A methionine on one of the helices of Peroxiredoxin-2B made a natural landmark for this binding site. Around it lay prolines, aromatic residues and a scattering of charges. Facing that surface was a helical minibinder of 86 residues.

The target sequence: MAPIAVGDVVPDGTISFFDENDQLQTASVHSLAAGKKVILFGVPGAFTPTCSMKHVPGFIEKAEELKSKGVDEIICFSVNDPFVMKAWGKTYPENKHVKFVADGSGEYTHLLGLELDLKDKGLGVRSRRFALLLDDLKVTVANVESGGEFTVSSADDILKAL

The starting binder: GEREDQREFMEKNEGNLRAMYNGWSEEEKDEAFGEMDEEEREDNKEFAREWLRERGEEDVSEEEFREVTVLAIMAYYMAKAARANQ

Predicted structure:
């Protein structure tokens, strides 16, 4: 798959998560994001150092500023199952705004064209690090890393486009 | 300010931070330590020395000192994020 790019309408697919009532949900990406301004940011893996130390805390820190500029939803995405994403999200007790969603099969990551092969690290096929800004499903910002690096995909980088 | 928020977060969440760190491979622990720039490293080494001294643990291994330094930077960024949500 070609990598998702500015101007694309994101493909539809399903992701999973535990909702605010601790109930497992599966949802269409189109249903979640249609008619909304959404940040979808992805990490190679829950609980891993850069993801946990910098990427997620950065979006949590800037969440209210992002929302004040019209962002409706801020979603952390990873090729992990929803139980792992729930447990990882709980390590951020003051988080109010970042939702943690799971692409457990890696299917949606494949559709985005953002697969990262980490089999030699024992992680399987994961996603590259990225941050997308969607406006009614259309990609307006696509800050995509070549792999697991953290150089262009921060909350501050998204803020520059708003 | 930020140092007080970092300390408070560390006090409340040390167990969770340590569990995450201890779940990392040695390569991942090295990556975490290497994520700090020079100023961050020196600031958080100082935090770690103070943290350990206050707890009577002045003769820790280099490995434990590195661990506490990484917990400190985790607490720093997480506390900063938490303050923004108040």
């Amino acid at each position: 798959m070609a990598p998702i790019a500015v101007g694309d309408v994101v493909p539809d697919g399903t992701i999973s998560f535990f909702d605010e009532n601790d109930q497992l949900q599966t949802a269409s990406v189109h249903s979640l994001a249609a008619g909304k301004k959404v940040i979808l940011f992805g990490v190679p893996g829950a609980f891993t150092p850069t993801c946990s130390m910098k990427h997620v805390p950065g979006f949590i820190e800037k969440a209210e500023e992002l929302k004040s500029k019209g962002v409706d939803e801020i979603i952390c995405f990873s090729v992990n199952d929803p139980f792992v994403m729930k447990a990882w999200g709980k390590t951020y007790p003051e988080n109010k705004h970042v939702k943690f969603v799971a692409d457990g099969s890696g299917e949606y990551t494949h559709l985005l064209g953002l697969e990262l092969d980490l089999k030699d690290k024992g992680l399987g096929v994961r996603s590259r690090r990225f941050a997308l800004l969607l406006d009614d499903l259309k990609v307006t910002v696509a800050n995509v890393e070549s792999g697991g690096e953290f150089t262009v995909s921060s909350a501050d980088d998204i803020l520059k486009a708003l | 300010g930020e140092r007080e928020d970092q300390r408070e977060f560390m006090e409340k969440n040390e167990g969770n931070l340590r569990a995450m760190y201890n779940g990392w491979s040695e390569e991942e622990k090295d990556e975490a330590f290497g994520e700090m720039d020079e100023e961050e490293r020196e600031d958080n080494k100082e935090f770690a020395r103070e943290w350990l001294r206050e707890r009577g643990e002045e003769d820790v291994s280099e490995e434990e000192f590195r661990e506490v330094t990484v917990l400190a930077i985790m607490a720093y960024y997480m506390a900063k994020a938490a303050r923004a949500n108040q």

Nothing here was measured in a lab: every structure and every outcome came from computer prediction. A script chose the mutations, and each new design was built on and compared with the best one so far, which we'll call the working design.

In the starting model, the binder's W24, A32 and M74 gathered around that methionine, the target's M53. The binder's fourth helix ran past the target's K54, P57, I60 and E61, while its second helix reached P49, T50 and K121.

## Design 1: A32T+A81L

We began with A32T+A81L, and predicted binding was greatly reduced. The binder's A32, in helix 2, had rested against the target's M53, and A81, in helix 4, against P57, I60 and E61. The variant could not be placed reliably on the target, so there were no new contacts to read. Alanine lets a helix approach a surface closely, and larger side chains may have prevented that, though either mutation could have been responsible. Neither was kept.

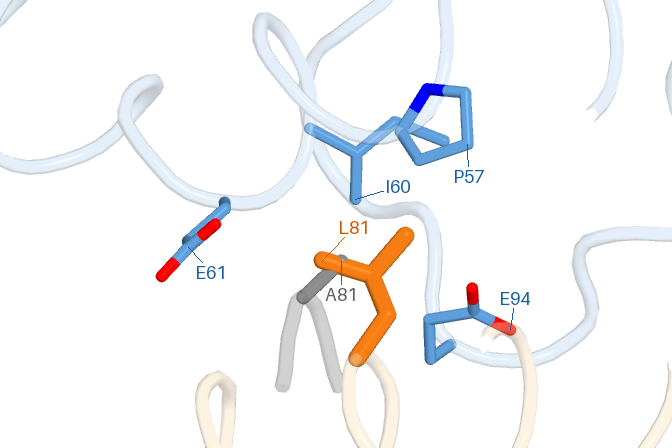
A81L beside the target's P57, I60, E61 and E94, with the old side chain in gray, the new one in orange and target residues in blue. Each close-up shows one of several predicted models, with close polar atoms joined by dashes; the text counts only contacts that most of the models share.

## Design 2: W24R+K80Y

W24R+K80Y gave a far poorer predicted binder, and we stayed with the starting design. From a binder loop, W24 had hydrogen-bonded to the backbone of the target's F47 and lain against T48, P49 and M53. K80, in helix 4, had touched the target's E61. No dependable complex emerged. Arginine plausibly suited that largely nonpolar patch badly, but tyrosine also removed a positive charge beside a glutamate, and the two effects could not be separated.

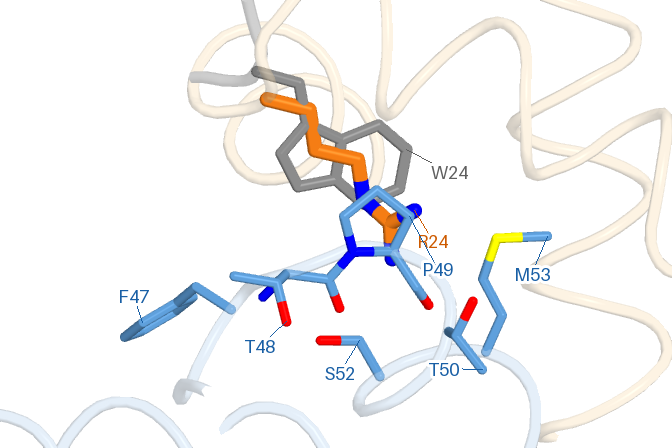
W24R, with the variant laid onto the earlier design's pose, near the target's F47, T48, P49, T50, S52 and M53.

## Design 3: M20F+A84D

With M20F+A84D, predicted binding was much weaker, and both were dropped. The binder's M20, in helix 1, had leaned on the target's F47 and T91, while A84, in helix 4, had met E61. The variant's position was too uncertain to interpret. A rigid ring might not fit where flexible methionine did, and aspartate might be repelled by E61. Either explanation, or both, could apply.

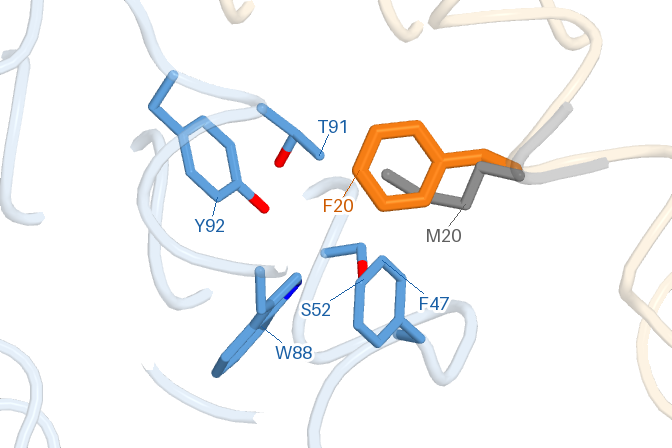
M20F among the target's F47, S52, W88, T91 and Y92.

## Design 4: A81S

A81S alone reduced predicted binding, so alanine stayed. Serine touched the same target residues, P57, I60 and E61, and the binder's E40 even gained a salt bridge to the target's K54. The contacts therefore did not explain the loss. One reasonable inference was that a hydroxyl pays a price for shedding water beside proline and isoleucine. Serine also favors a helix less than alanine does.

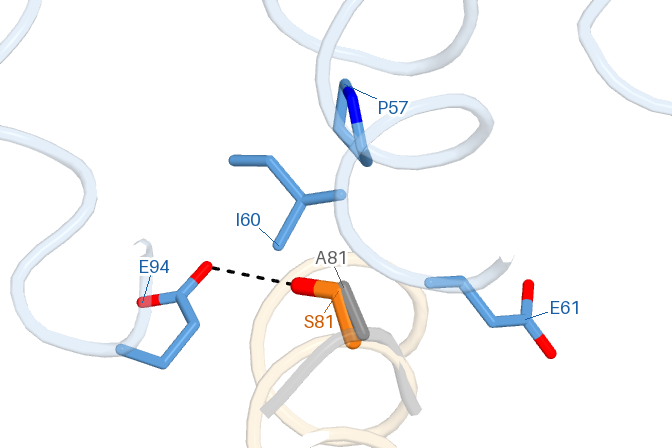
A81S with the target's P57, I60, E61 and E94.

## Design 5: W24F+A81V

Predicted binding fell sharply with W24F+A81V, which was set aside. Phenylalanine kept an aromatic ring in the binder's loop but lacked the NH with which tryptophan could bond to the target's F47 backbone. Valine put a branched side chain where alanine had met the target's P57, I60 and E61. With no trustworthy arrangement of the two proteins, this design could not tell us which mattered.

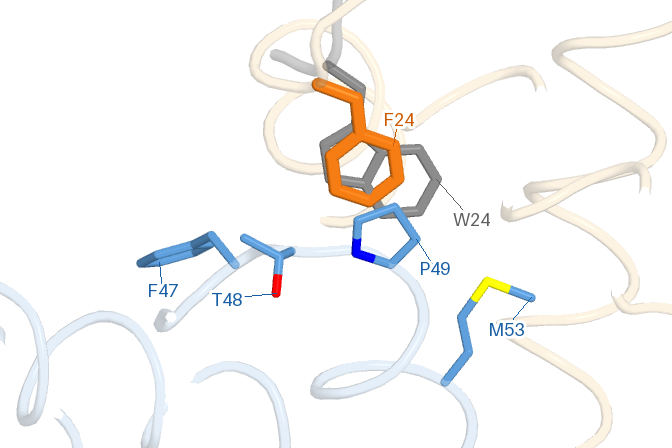
W24F near the target's F47, T48, P49 and M53.

## Design 6: W24F

W24F by itself was also a much poorer predicted binder, so tryptophan remained. Once more the binder found no convincing place on the target, and this time a single mutation sufficed. Being aromatic was evidently not enough. Tryptophan probably supplied both a broad face for the target's T48, P49 and M53 and a donor aimed at the F47 backbone, a combination that neither phenylalanine nor arginine reproduces.

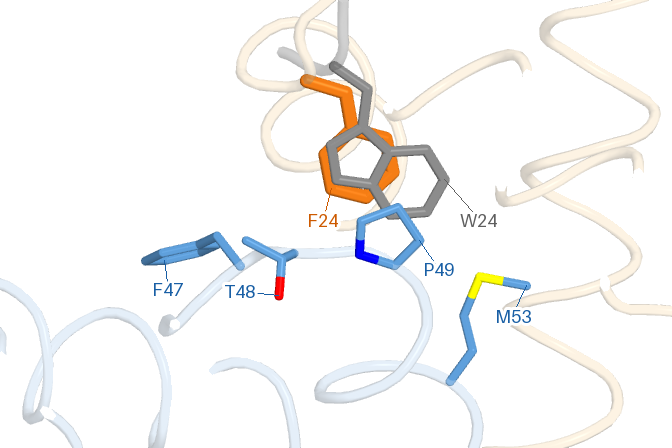
W24F and the target's F47, T48, P49 and M53.

## Design 7: Y77N

Y77N greatly reduced predicted binding and was not kept. The binder's Y77, in helix 4, had lain against the target's K54, and with asparagine the model no longer settled on a complex. Remember that lysine has a long hydrocarbon stem beneath its charge, a good partner for an aromatic ring. Short, polar asparagine probably could not cover that surface, and may have weakened the helix too.

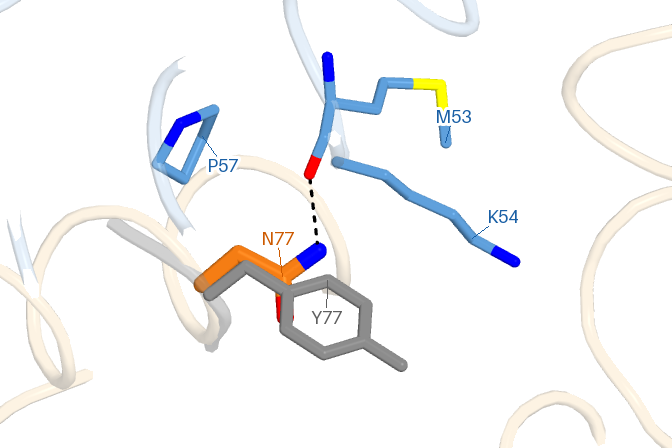
Y77N beside the target's M53, K54 and P57.

## Design 8: D5E+A81V

For D5E+A81V, predicted binding was far weaker, leaving the working design as it was. The binder's D5, in helix 1, had made no lasting contact with the target, whereas A81 had sat against P57, I60 and E61. The variant yielded no reliable interface. Because D5E was a conservative change away from the site, crowding by valine was the likelier cause, although A81V was never tested alone.

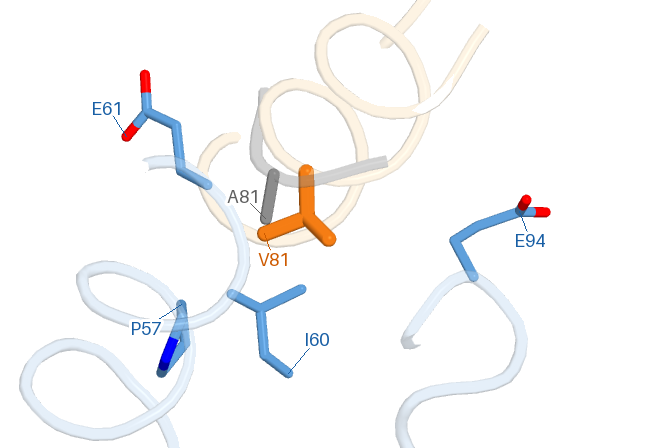
A81V against the target's P57, I60, E61 and E94.

## Design 9: E40D+N85W

E40D+N85W made a far poorer predicted binder and was discarded. The binder's E40, in helix 3, had only grazed the target's K54. N85, at the end of helix 4, had hydrogen-bonded to the backbone of the target's I60 and, through its own backbone, to K96. The new binding geometry was unresolved. A bulky tryptophan may have disrupted that polar arrangement, but the shortened acid at position 40 could also have contributed.

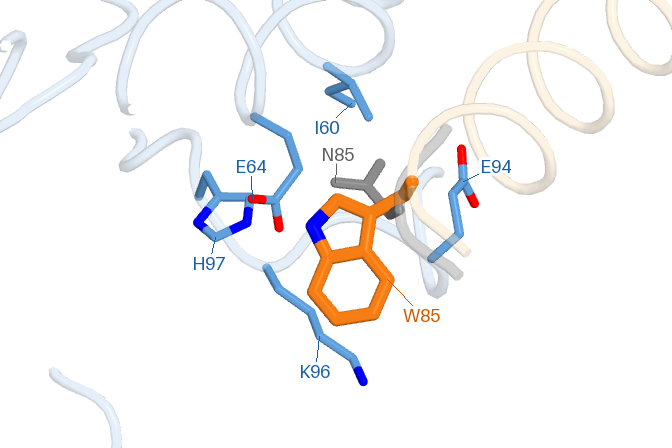
N85W near the target's I60, E64, E94, K96 and H97.

## Design 10: F9R+E27D

After F9R+E27D, predicted binding was again greatly reduced, and the starting design stood. The binder's F9, in helix 1, had rested on the target's P93, and E27, in helix 2, had formed a salt bridge with K121. No credible complex was available for comparison. Arginine gave up a ring that suits proline, and aspartate kept the charge but shortened its reach. Either might have cost a useful contact.

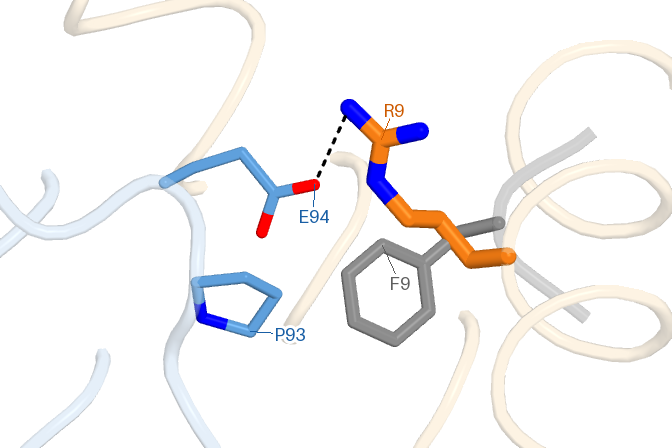
F9R beside the target's P93 and E94.

## Design 11: N16Q+E28W

N16Q+E28W improved predicted binding and became the working design. In binder helix 2, E28 had touched only the target's P49, whereas tryptophan spread across T48, P49 and L123. In helix 1, N16 had lacked a consistent partner, and glutamine just brushed the target's T91. Replacing a charge with a broad ring beside proline and leucine looked like the main benefit, though the two mutations were not tested apart.

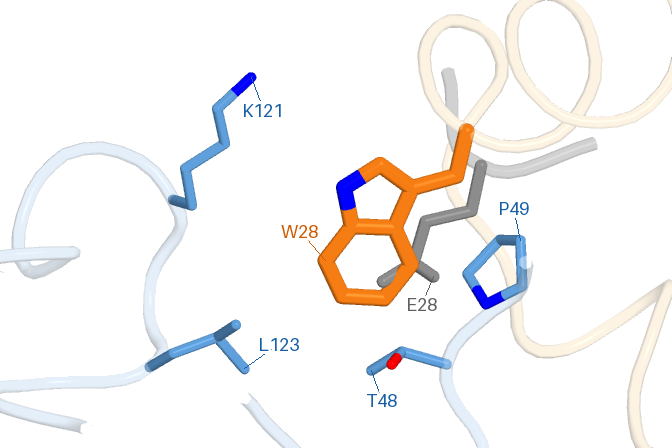
E28W with the target's T48, P49, K121 and L123.

## Design 12: Y77F+Q86R

Y77F+Q86R gave stronger predicted binding, and both mutations were carried forward. Phenylalanine kept the tyrosine's contact with the target's K54 and added M53, which the binder's I73 now touched as well. At the binder's tail, Q86 had skimmed the target's E94, but arginine found no regular partner. Losing the hydroxyl may have let the ring nestle closer to methionine. That fitted the result with asparagine, though a contribution from Q86R could not be excluded.

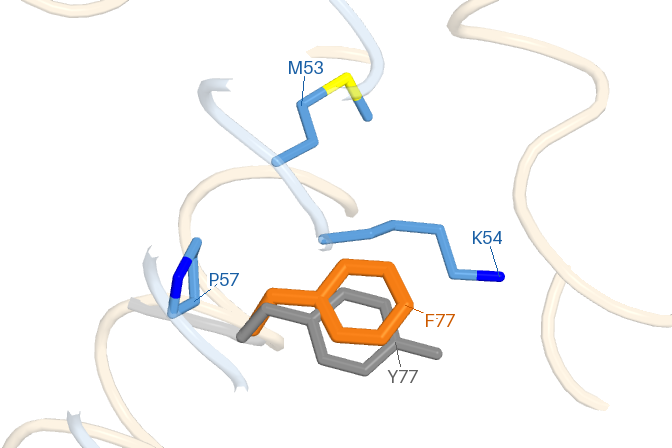
Y77F against the target's M53, K54 and P57.

## Design 13: K80R

K80R left predicted binding essentially unchanged, and the working design retained lysine. Arginine preserved the contact between binder helix 4 and the target's E61 and added a salt bridge to it. Why no gain? Perhaps because a charge pair near solvent must compete with water, so an extra bridge in a model need not bring a net benefit.

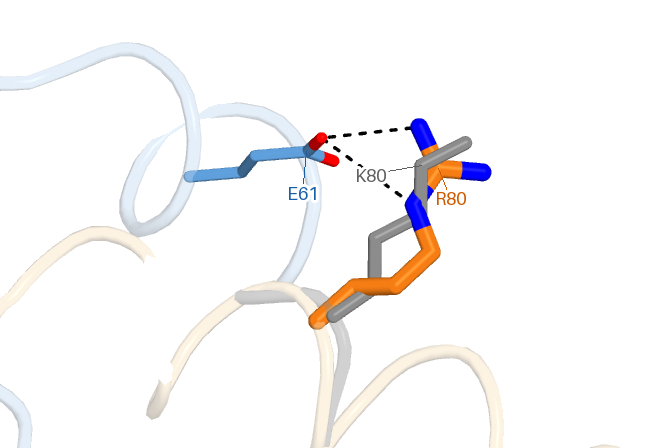
K80R next to the target's E61.

## Design 14: A32L+F77M

Predicted binding was much weaker with A32L+F77M, and neither mutation was adopted. Leucine at binder position 32 reached the target's P49 as well as M53. At position 77, however, methionine lost the ring's contact with the target's K54 and only glanced off M53 and P57. Leucine may have wedged the surfaces apart, or flexible methionine may have been a poor substitute for a flat ring. Both were hydrophobic, so that property alone was insufficient.

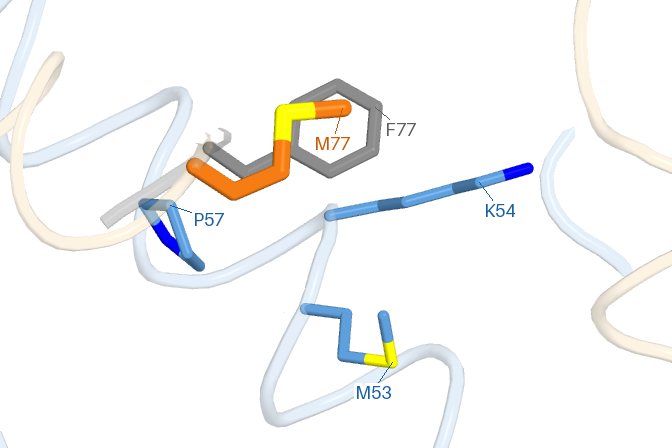
F77M near the target's M53, K54 and P57.

## Design 15: E35S

E35S produced a better predicted binder, our new working design. In a binder loop, E35 had hydrogen-bonded to the target's T50 and engaged K54 through packing, a salt bridge and a backbone hydrogen bond. Serine kept only that backbone bond. The contacts did not account for the improvement. Possibly a small polar residue suited the loop's shape, or avoided the cost of confining a long charged side chain.

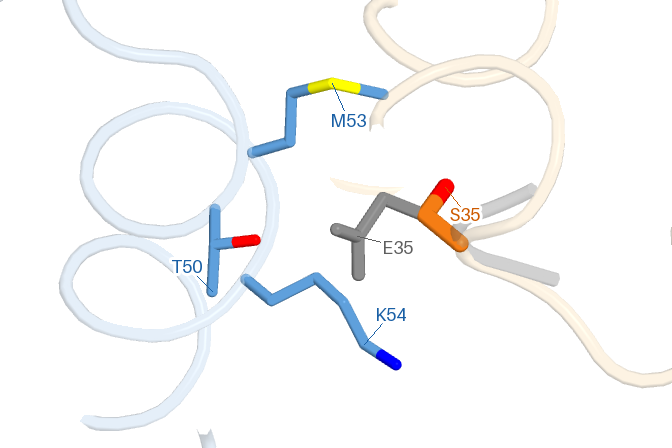
E35S with the target's T50, M53 and K54.

## Design 16: A81E

With A81E, predicted binding was greatly reduced, so alanine was retained. Glutamate on binder helix 4 still touched the target's P57 and I60 but lost E61. It had brought bulk and negative charge to a nonpolar spot beside another acid. Together with the serine result, and consistent with the designs containing valine or leucine, this suggested a need for something both small and nonpolar.

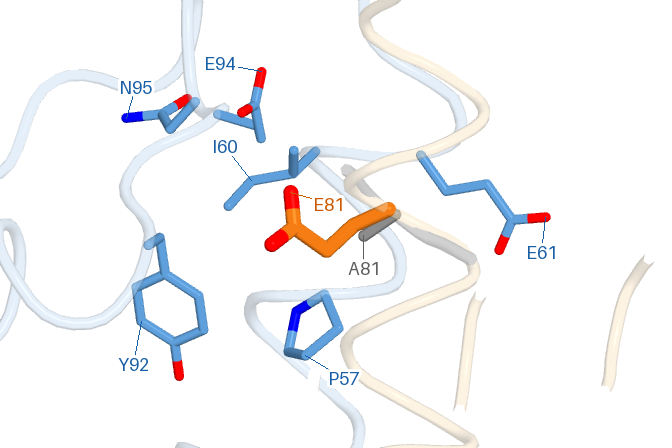
A81E among the target's P57, I60, E61, Y92, E94 and N95.

## Design 17: S35A+A84L

S35A+A84L weakened predicted binding and was not carried forward. Alanine in the binder's loop kept the backbone bond to the target's K54, and leucine in helix 4 still met E61. The binder's E31 even gained a bond to the target's T50 backbone, and M78 reached T91. These contacts offered no clear explanation. The loop may have preferred serine, or leucine may have been too bulky beside E61.

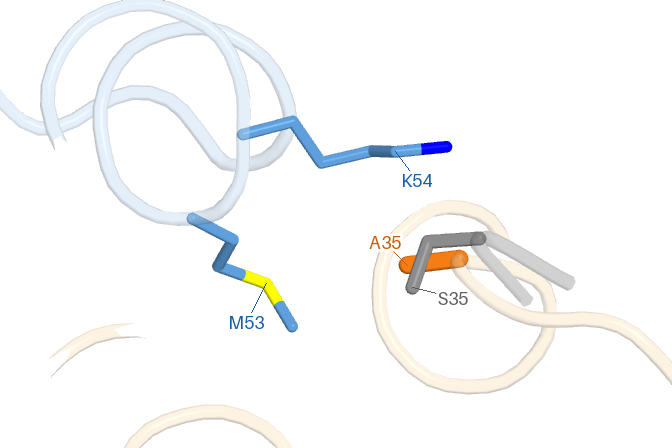
S35A beside the target's M53 and K54.

## What the target asked for

The best design overall was design 15, carrying N16Q+E28W+E35S+Y77F+Q86R. It was a far better predicted binder than the start, with a confidently modelled interface.

Its sequence: GEREDQREFMEKNEGQLRAMYNGWSEEWKDEAFGSMDEEEREDNKEFAREWLRERGEEDVSEEEFREVTVLAIMAYFMAKAARANR

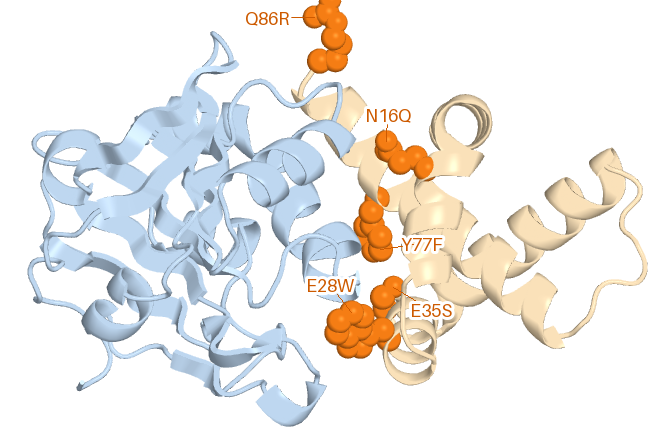
The whole final complex, with the target in pale blue, the binder in pale orange and side chains that differ from the start as orange spheres.

So what did the predictions favor? First, aromatic rings at particular binder positions: tryptophan at 24, bonded to the target's F47 backbone and covering T48, P49 and M53, and an aromatic at 77, with phenylalanine meeting M53 and K54. Tryptophan at 28, reaching the target's L123, also appeared helpful, though its gain, like that of F77, was shared with another mutation.

Second, they favored small residues: alanine at binder position 81 against the target's P57, I60 and E61, serine over glutamate at 35, and, less certainly, alanine at 32 and 84. The binder's M20, I73, M74 and M78 supplied further nonpolar packing, while E27 and E31 paired with the target's K121 and T50.

The predictions argued against swapping W24 for a smaller ring, putting a short polar residue at 77, or adding polarity, charge and probably bulk at 81. Nor did they reliably reward salt bridges: adding one at 80 changed little, and the best design had given one up at 35.